A phenylalanine on a strand of an HTH domain-containing protein from Candidatus Thorarchaeota offers its ring to a binder, with a proline and a tryptophan nearby and charged residues around them. Here that protein is the target of a nanobody. Every structure and every change in binding comes from a model's prediction of the interface, and none is measured.

Target sequence: MELDEIKTKTERELRYRRGRSRNYPRFKKLLAKYKEVGEPMSLEDVEKYMGVTHHTLRGYAKDLNMKMIIFTDEEGNRWLAFKEYPK

Starting nanobody, numbered sequentially rather than by an antibody scheme: QVQLQESGGGLVQPGGSLRLSCAASGLSIRGAIMSWYRQAPGKERELVATTYPFAGSTQYADSVKGRFTISRDNAKNTVSLQMNSLKPEDTAVYYCNLFKYVGGVQQDYWGQGTQVTVSS

The two are predicted to dock like this:
């Protein structure tokens, strides 16, 4: 494995960890607010607020044992809901 | 206390139709994910249809798509399942499910079930 390949993997891993370190606590707070309000959230608004795509959000939800649900209304707006996985 | 009561089940010939209803009391279905599940003897319970809190947002199992239609009436606090072109394979106990969060607490309620039998 060439040194440049090692550096590239390390830099990618560090960038990923920094992103998660900032955003995962923010997502946990967002999820707590969702549970308190009990209403679906705009997918587009959440992606903008979090600065990540729904693919990353799904990963965060999975780590918290939550199923992320995306659904679309008749106007084409996309929404997020969350549900705890059954045991 | 929260209760879900299913009705509309019965015996019907293949190709026939039934309309199931689920009446909720003690908690509003507004904002809830409402679903129908079914369980045939010797099989695991399976998801049949889901209606999400916003109008027109529904999802169906492949085996019932095009034949079944889920609908909700938030004002009457009911969810319905119109079942057309019924097949013997649709024979099962059908359960209504209500899921929502209220004050940070997950609310996940089930009805007692209504039997649907499709037989000649």
């Amino acid at each position: 494995m060439e040194l440049d390949e090692i550096k590239t993997k390390t830099e990618r891993e560090l960038r990923y960890r920094r992103g998660r370190s900032r955003n995962y606590p923010r997502f946990k707070k967002l999820l707590a607010k969702y549970k308190e309000v009990g209403e679906p959230m705009s997918l587009e608004d959440v992606e903008k607020y979090m600065g990540v795509t729904h693919h990353t959000l799904r990963g965060y939800a999975k780590d918290l044992n939550m199923k992320m649900i995306i659904f679309t209304d008749e106007e084409g707006n996309r929404w997020l809901a969350f549900k705890e996985y059954p045991k | 206390q929260v209760q879900l009561q299913e009705s509309g089940g019965g015996l019907v010939q293949p190709g026939g139709s039934l309309r199931l209803s689920c009446a909720a009391s003690g908690l509003s279905i507004r904002g809830a994910i409402m679903s129908w599940y079914r369980q045939a003897p010797g099989k695991e319970r399976e998801l049949v249809a889901t209606t999400y809190p916003f109008a027109g947002s529904t999802q169906y199992a492949d085996s019932v798509k095009g034949r079944f239609t889920i609908s909700r009436d938030n004002a009457k606090n009911t969810v319905s399942l119109q079942m057309n072109s019924l097949k013997p394979e649709d024979t099962a106990v059908y359960y209504c499910n209500l899921f929502k969060y209220v004050g940070g607490v997950q609310q996940d309620y089930w009805g007692q079930g209504t039997q649907v039998t499709v037989s000649s």

At the outset, Y52, P53 and F54 of the nanobody's CDR2 surround that phenylalanine, target F71. CDR3 reaches the target's helix at Y34 and K35 and its strand from F82 to E84. Each mutant is built on the running best, initially the starting nanobody, and all substitutions are in the binder.

The first mutant is G31Y, in CDR1, where glycine only grazes target G38. When it is introduced, predicted binding improves greatly, and it becomes the running best. The tyrosine lies against target E39 and P40, probably covering loop surface that glycine leaves bare. CDR2 also gains contacts with target D73 and E74, and a hydrogen bond between the backbones of binder S57 and target T72.

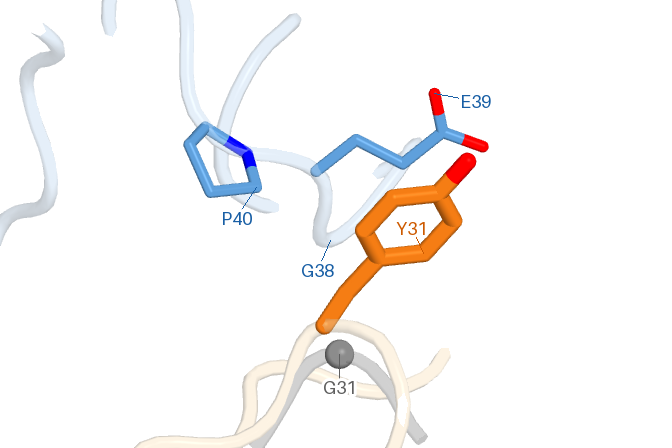
G31Y beside target G38, E39 and P40, with the old residue in gray, the new side chain in orange and target residues in blue. The close-ups each come from a single predicted structure, whose polar contacts are dashed; some don't hold up in repeat predictions, and the text doesn't count them.

Y31H puts a smaller ring in place of the tyrosine resting on target E39 and P40. It is a predicted loss for binding, and tyrosine stays. Histidine reaches the same residues, so the difference may lie in its smaller, more polar surface.

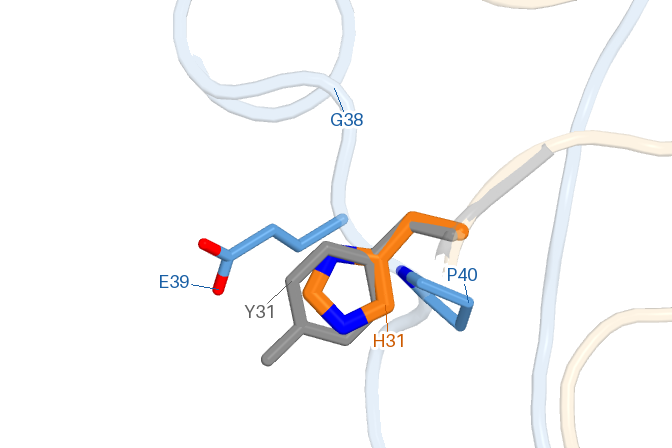
Y31H with target G38, E39 and P40.

Y52S shortens a CDR2 side chain that lies against target I69 and F71. In terms of predicted binding, it makes the binder far inferior to the running best. The model cannot place this mutant reliably, which suggests that the hydroxyl of serine is no replacement for a ring on this hydrophobic patch.

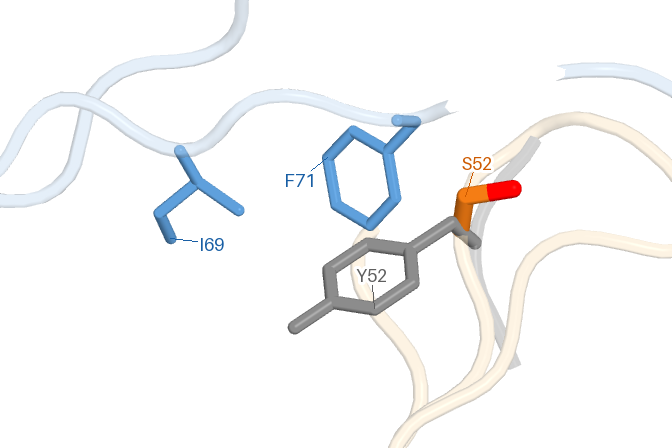
Y52S with target I69 and F71.

Y52E offers the same target residues, I69 and F71, a carboxylate in place of the ring. When it enters the running best, modelled binding declines sharply, so Y52 remains. Again no dependable arrangement emerges. Glutamate presumably forfeits the aromatic contact and adds the cost of holding a charge against nonpolar surface.

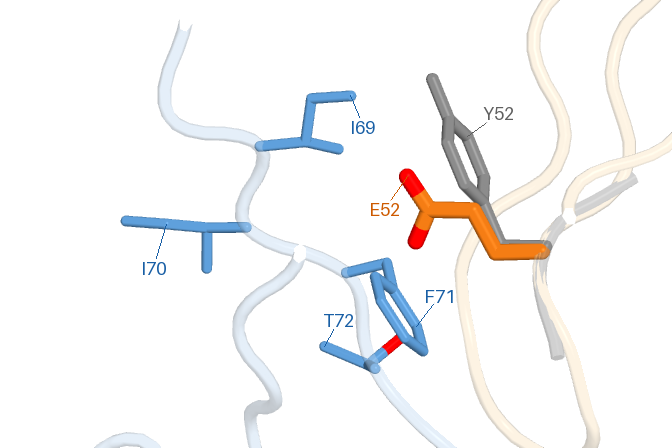
Y52E, laid onto the earlier design's pose, with target I69, I70, F71 and T72.

I33R changes a CDR1 isoleucine that only brushes target I69 and A81. It is a large predicted loss for binding and is dropped. The complex is too uncertain to read, but a long, charged arginine may fit poorly beside these nonpolar residues and near target K83.

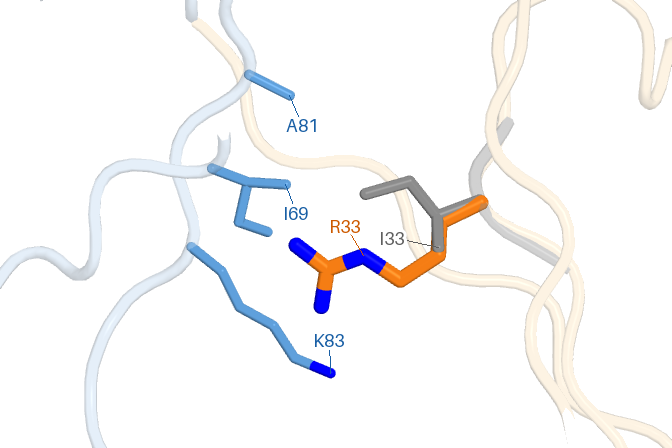
I33R, laid onto the earlier design's pose, with target I69, A81 and K83.

F54K replaces the CDR2 ring that touches target P40, F71, D73 and W79. For binding the target, it presumably makes the binder superior to the running best, and it is carried forward. Lysine keeps the contacts with P40, F71 and W79. Binder Y31 spreads onto target V37 and G38, and binder A55 gains a backbone hydrogen bond to target E74, while binder S57 loses hydrogen bonding to target T72. The lysine's hydrocarbon stem can lie along rings, and its charge may suit the acidic surroundings, although no salt bridge appears.

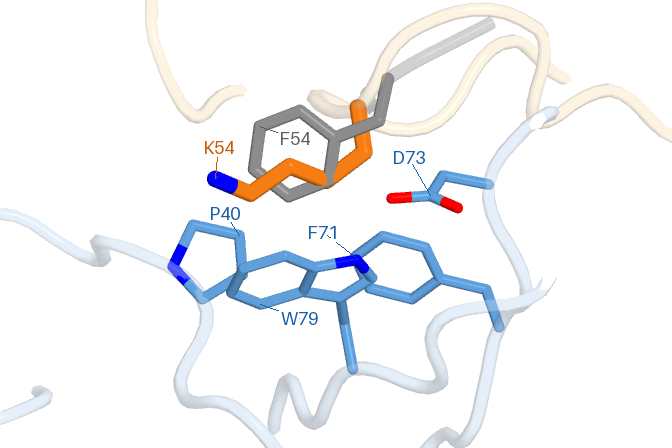
F54K with target P40, F71, D73 and W79.

The next mutant is R30S/A55P/F99V/Y101F. In CDR1, R30 has no steady partner, and in CDR2, A55 holds target E74. In CDR3, F99 meets target K83, and Y101 meets target Y34, K35 and M66. When these substitutions are introduced, computed binding improves, and all four join the running best. Each position keeps its contacts, and binder S57 now touches target F71. Proline may stiffen CDR2, and phenylalanine may suit a largely nonpolar niche, but the contacts do not explain the gain and no substitution can be singled out.

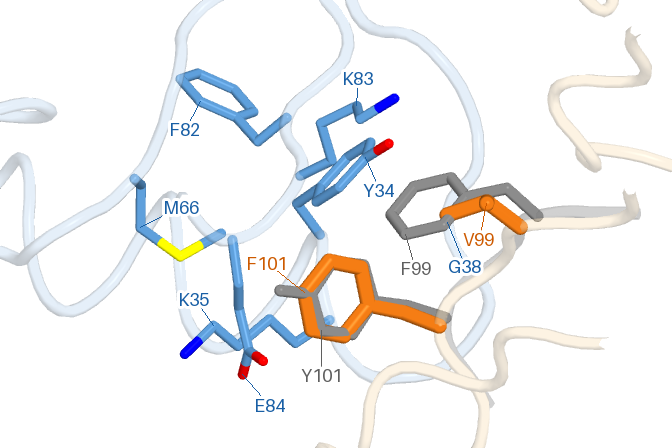
Y101F and F99V with target Y34, K35, M66 and K83.

Y52N/P55A/V102D/G103T alters both CDR2 and CDR3. Beforehand, Y52 covers target I69 and F71, P55 and G103 make backbone hydrogen bonds to target E74 and E36 respectively, and V102 skims target K35 and E36. The combination is a large predicted loss for binding and is set aside. N52 touches only F71, A55 loses the bond to E74, and binder S57 loses its bond to target T72. D102 and T103 behave like their predecessors. A loosened CDR2 is a plausible cause, consistent with the other replacements of Y52, though the effects cannot be separated.

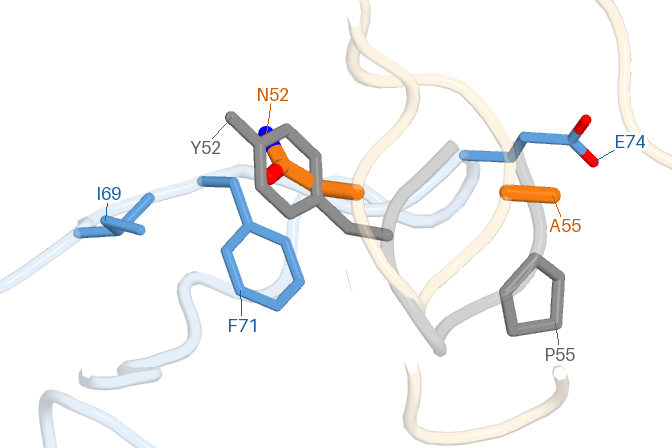
Y52N and P55A with target I69, F71 and E74.

K54L puts a branched, uncharged side chain where lysine lies against target P40, F71 and W79. In modelled binding, it leaves the binder inferior to the running best, and lysine is retained. Leucine touches the same residues, so lysine's advantage may come from its charge or flexibility.

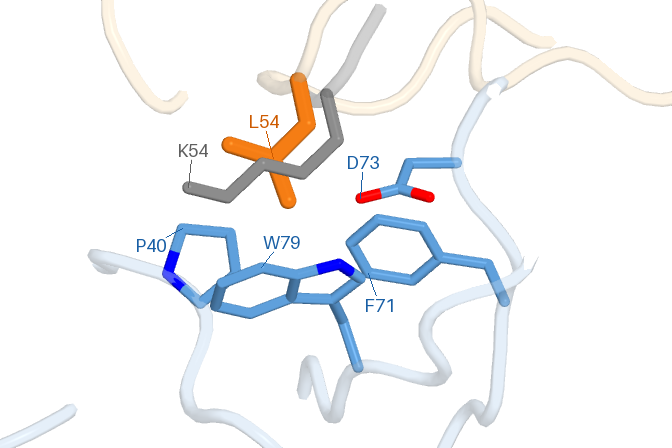
K54L with target P40, F71, D73 and W79.

P53A removes the CDR2 proline that sits against target P40 and F71. When it is introduced, predicted binding holds steady, and the running best is unchanged. Alanine keeps P40 but lets go of F71, and binder S57 loses its bond to target T72. Those contacts seem dispensable here.

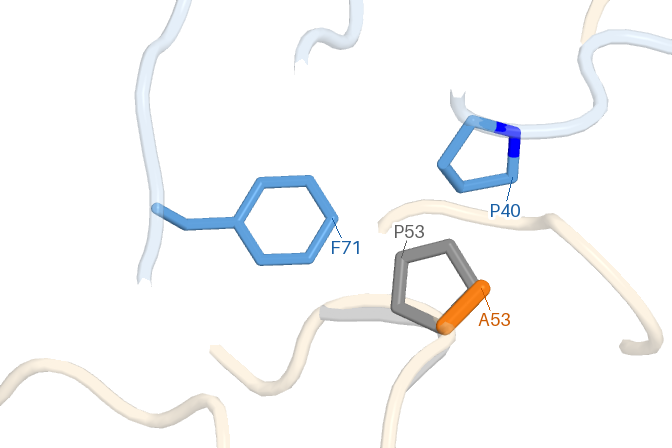
P53A with target P40 and F71.

Y31G/K54F/F101Y/Q106E restores three starting residues and adds an acid to CDR3. Y31 covers target V37 to P40, K54 meets target P40, F71 and W79, and F101 meets target Y34, K35 and M66. Q106 rests on target K83 and E84, with a hydrogen bond to the E84 backbone. The set is a heavy loss for computed binding and is not kept. G31 gives up most of the loop, Y101 loses M66, and E106 keeps the hydrogen bond but brings like charge close to E84. Backbone bonds to target E36 and E74 also vanish. Lost surface and repulsion could both contribute.

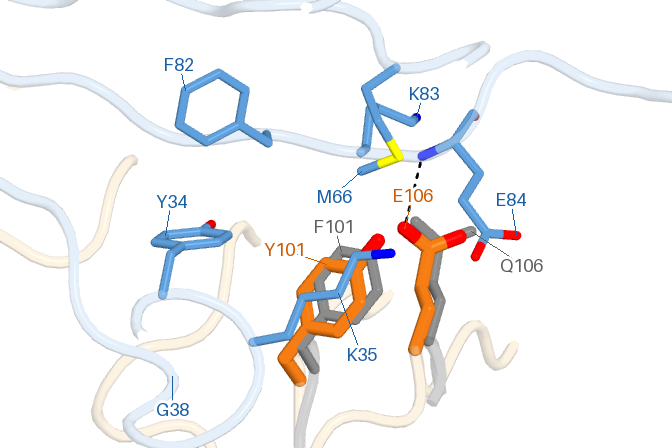
F101Y and Q106E with target Y34, K35, M66, K83 and E84.

K54F alone returns a ring to the lysine's place on target P40, F71 and W79. In terms of binding, it presumably makes the binder inferior to the running best, so K54 stays. The phenylalanine touches target E39, P40 and W79 but not F71. Binder P55 and Q59 move onto F71 as P53 leaves it, and Y31 loses target G38 and P40. As with leucine, a purely hydrophobic side chain appears less suited to this acid-rimmed patch.

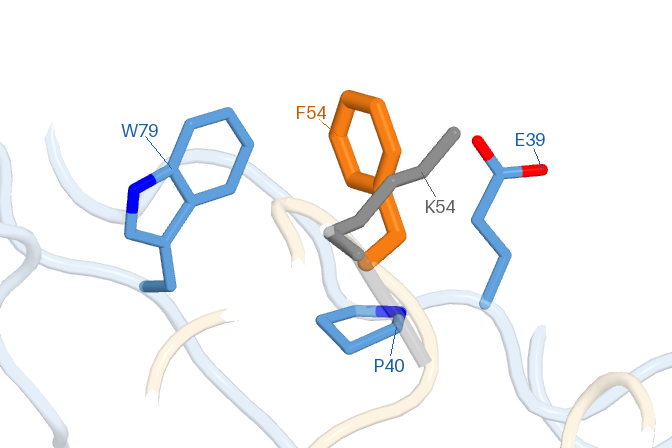
K54F with target E39, P40 and W79, the old binder laid onto the new pose.

G103A adds a methyl group to a CDR3 glycine whose backbone bonds to that of target E36. When it is introduced, modelled binding holds steady, and glycine is kept. The hydrogen bond survives, as is reasonable for an interaction that needs no side chain.

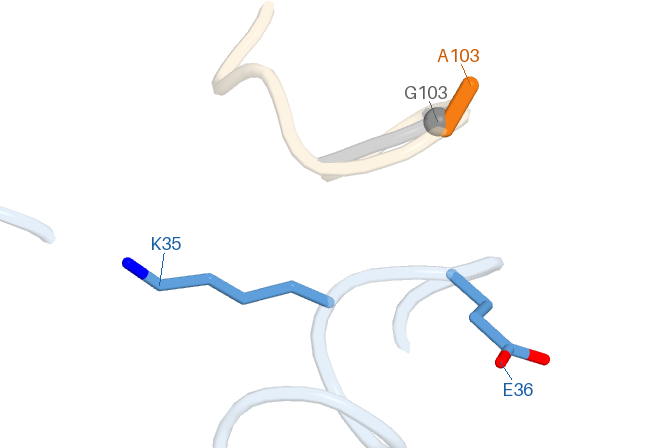
G103A with target K35 and E36.

S57G strips a CDR2 serine that touches target F71 and hydrogen-bonds to the backbone of target T72. It is predicted to be binding-neutral and is not adopted. Glycine only skims target F71, T72 and D73, and binder P53 loses F71, so the serine's contacts apparently add little.

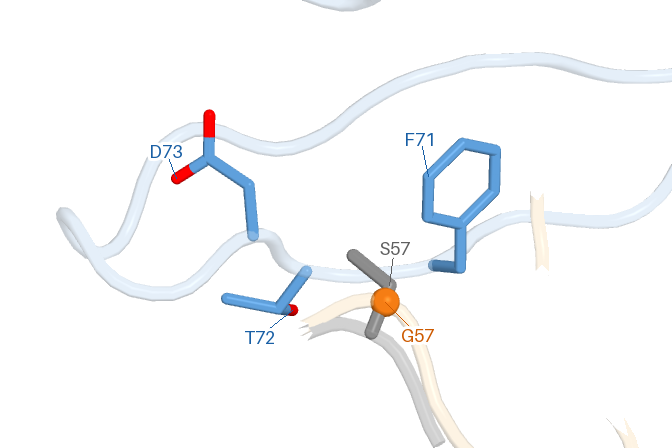
S57G with target F71, T72 and D73.

Q106L replaces the glutamine that rests on target K83 and E84 and bonds to the E84 backbone. In expected binding, it makes the binder far inferior to the running best, and Q106 remains. The model finds no trustworthy placement. Leucine's side chain cannot form a hydrogen bond and is probably a poor match for these charged neighbors.

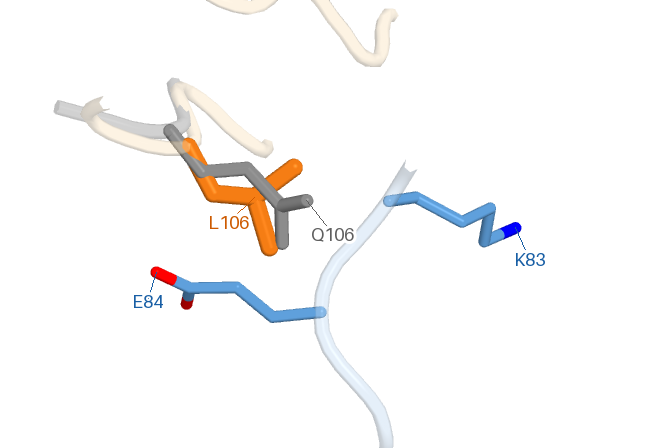
Q106L, laid onto the earlier design's pose, with target K83 and E84.

Y31H/S57Y/F101Y/V105Y touches every CDR. Y31 spans target V37 to P40, S57 engages target F71 and T72, F101 meets target Y34, K35 and M66, and V105 grazes target K35. When the set is introduced, predicted binding declines steeply, and it is discarded. H31 reaches only V37 and E39, Y57 lacks the bond to T72, Y101 loses M66, and Y105 finds no steady partner. Binder P53 and P55 also release target F71 and E74, respectively. Histidine was already unfavorable alone, and the other substitutions may compound its effect.

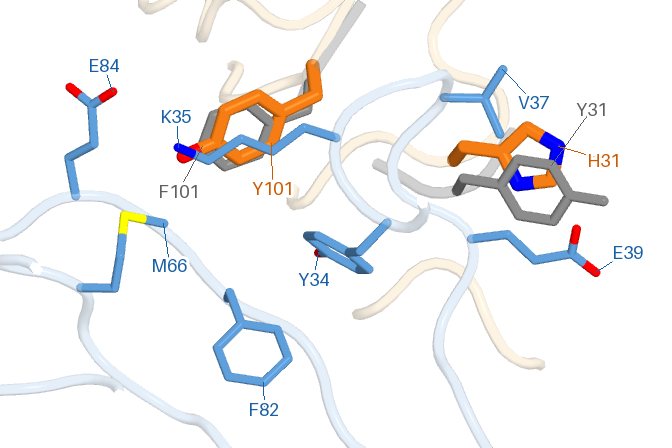
F101Y and Y31H with target Y34, K35, V37, E39 and M66.

G56L adds bulk to a CDR2 glycine in faint contact with target T72 and E74. It is a computed loss for binding, so glycine stays. Leucine leans on E74, while binder P53 loses target F71. The loop may need glycine's conformational freedom more than a hydrophobic contact with an acid.

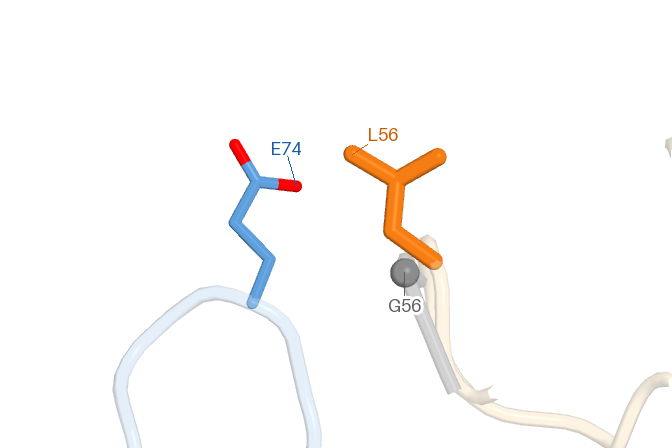
G56L with target E74.

I33E/K54L/P55H/F101N changes residues across the interface. I33 lies near target I69 and A81, K54 on target P40, F71 and W79, P55 on target E74, and F101 on target Y34, K35 and M66. For predicted binding, it makes the binder far inferior to the running best and goes no further. No reliable complex is obtained. K54L was unfavorable alone, and polar groups at 33 and 101 may mismatch nonpolar surfaces, but the blame cannot be divided.

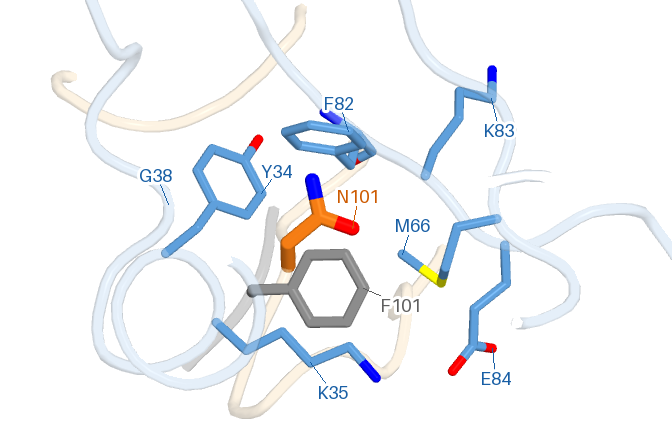
F101N, laid onto the earlier design's pose, with target Y34, K35 and M66.

Y31W enlarges the ring covering target V37, G38, E39 and P40. When it is introduced, modelled binding holds steady, and tyrosine is retained. Tryptophan covers the same stretch, though binder P53 loses target F71. Either large ring seems sufficient.

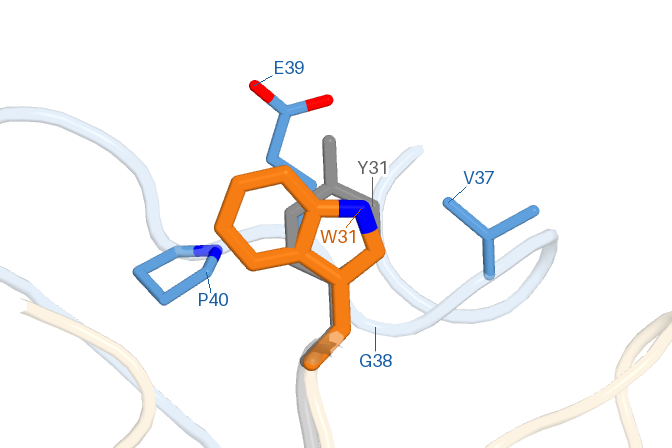
Y31W with target V37, G38, E39 and P40.

The overall best design is R30S/G31Y/F54K/A55P/F99V/Y101F, with a confidently modelled interface and far better predicted binding than the starting nanobody.

Final sequence: QVQLQESGGGLVQPGGSLRLSCAASGLSISYAIMSWYRQAPGKERELVATTYPKPGSTQYADSVKGRFTISRDNAKNTVSLQMNSLKPEDTAVYYCNLVKFVGGVQQDYWGQGTQVTVSS

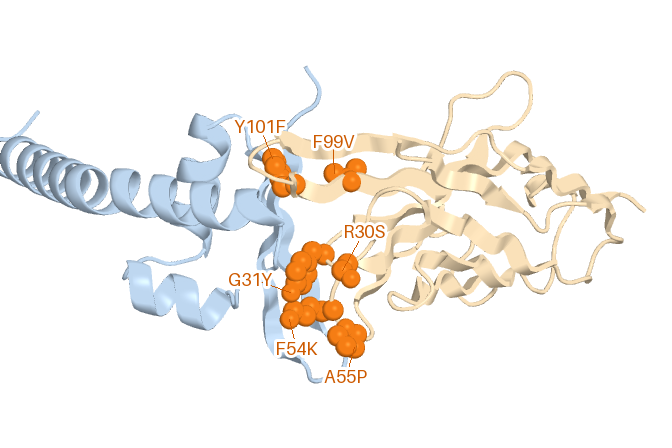
The whole final complex, with the target in pale blue, the binder in pale orange and side chains that differ from the start as orange spheres.

For this target, the predictions favor a large aromatic residue, tyrosine or tryptophan, at binder position 31 over the target's V37 to P40 stretch, and tyrosine at 52 against target I69 and F71. At 54, beside target P40, F71 and W79, they prefer lysine to leucine or phenylalanine. At 106 they favor glutamine, which bonds to the backbone of target E84. P55, V99 and F101 are supported as part of a group, and backbone hydrogen bonds from binder positions 55, 103 and 104 to target E74, E36 and K35 complete the interface.

Alanine at 53 or 103 and glycine at 57 appear tolerated. The predictions argue against glycine or histidine at 31, small polar or acidic residues at 52, arginine at 33, and leucine at 56 or 106.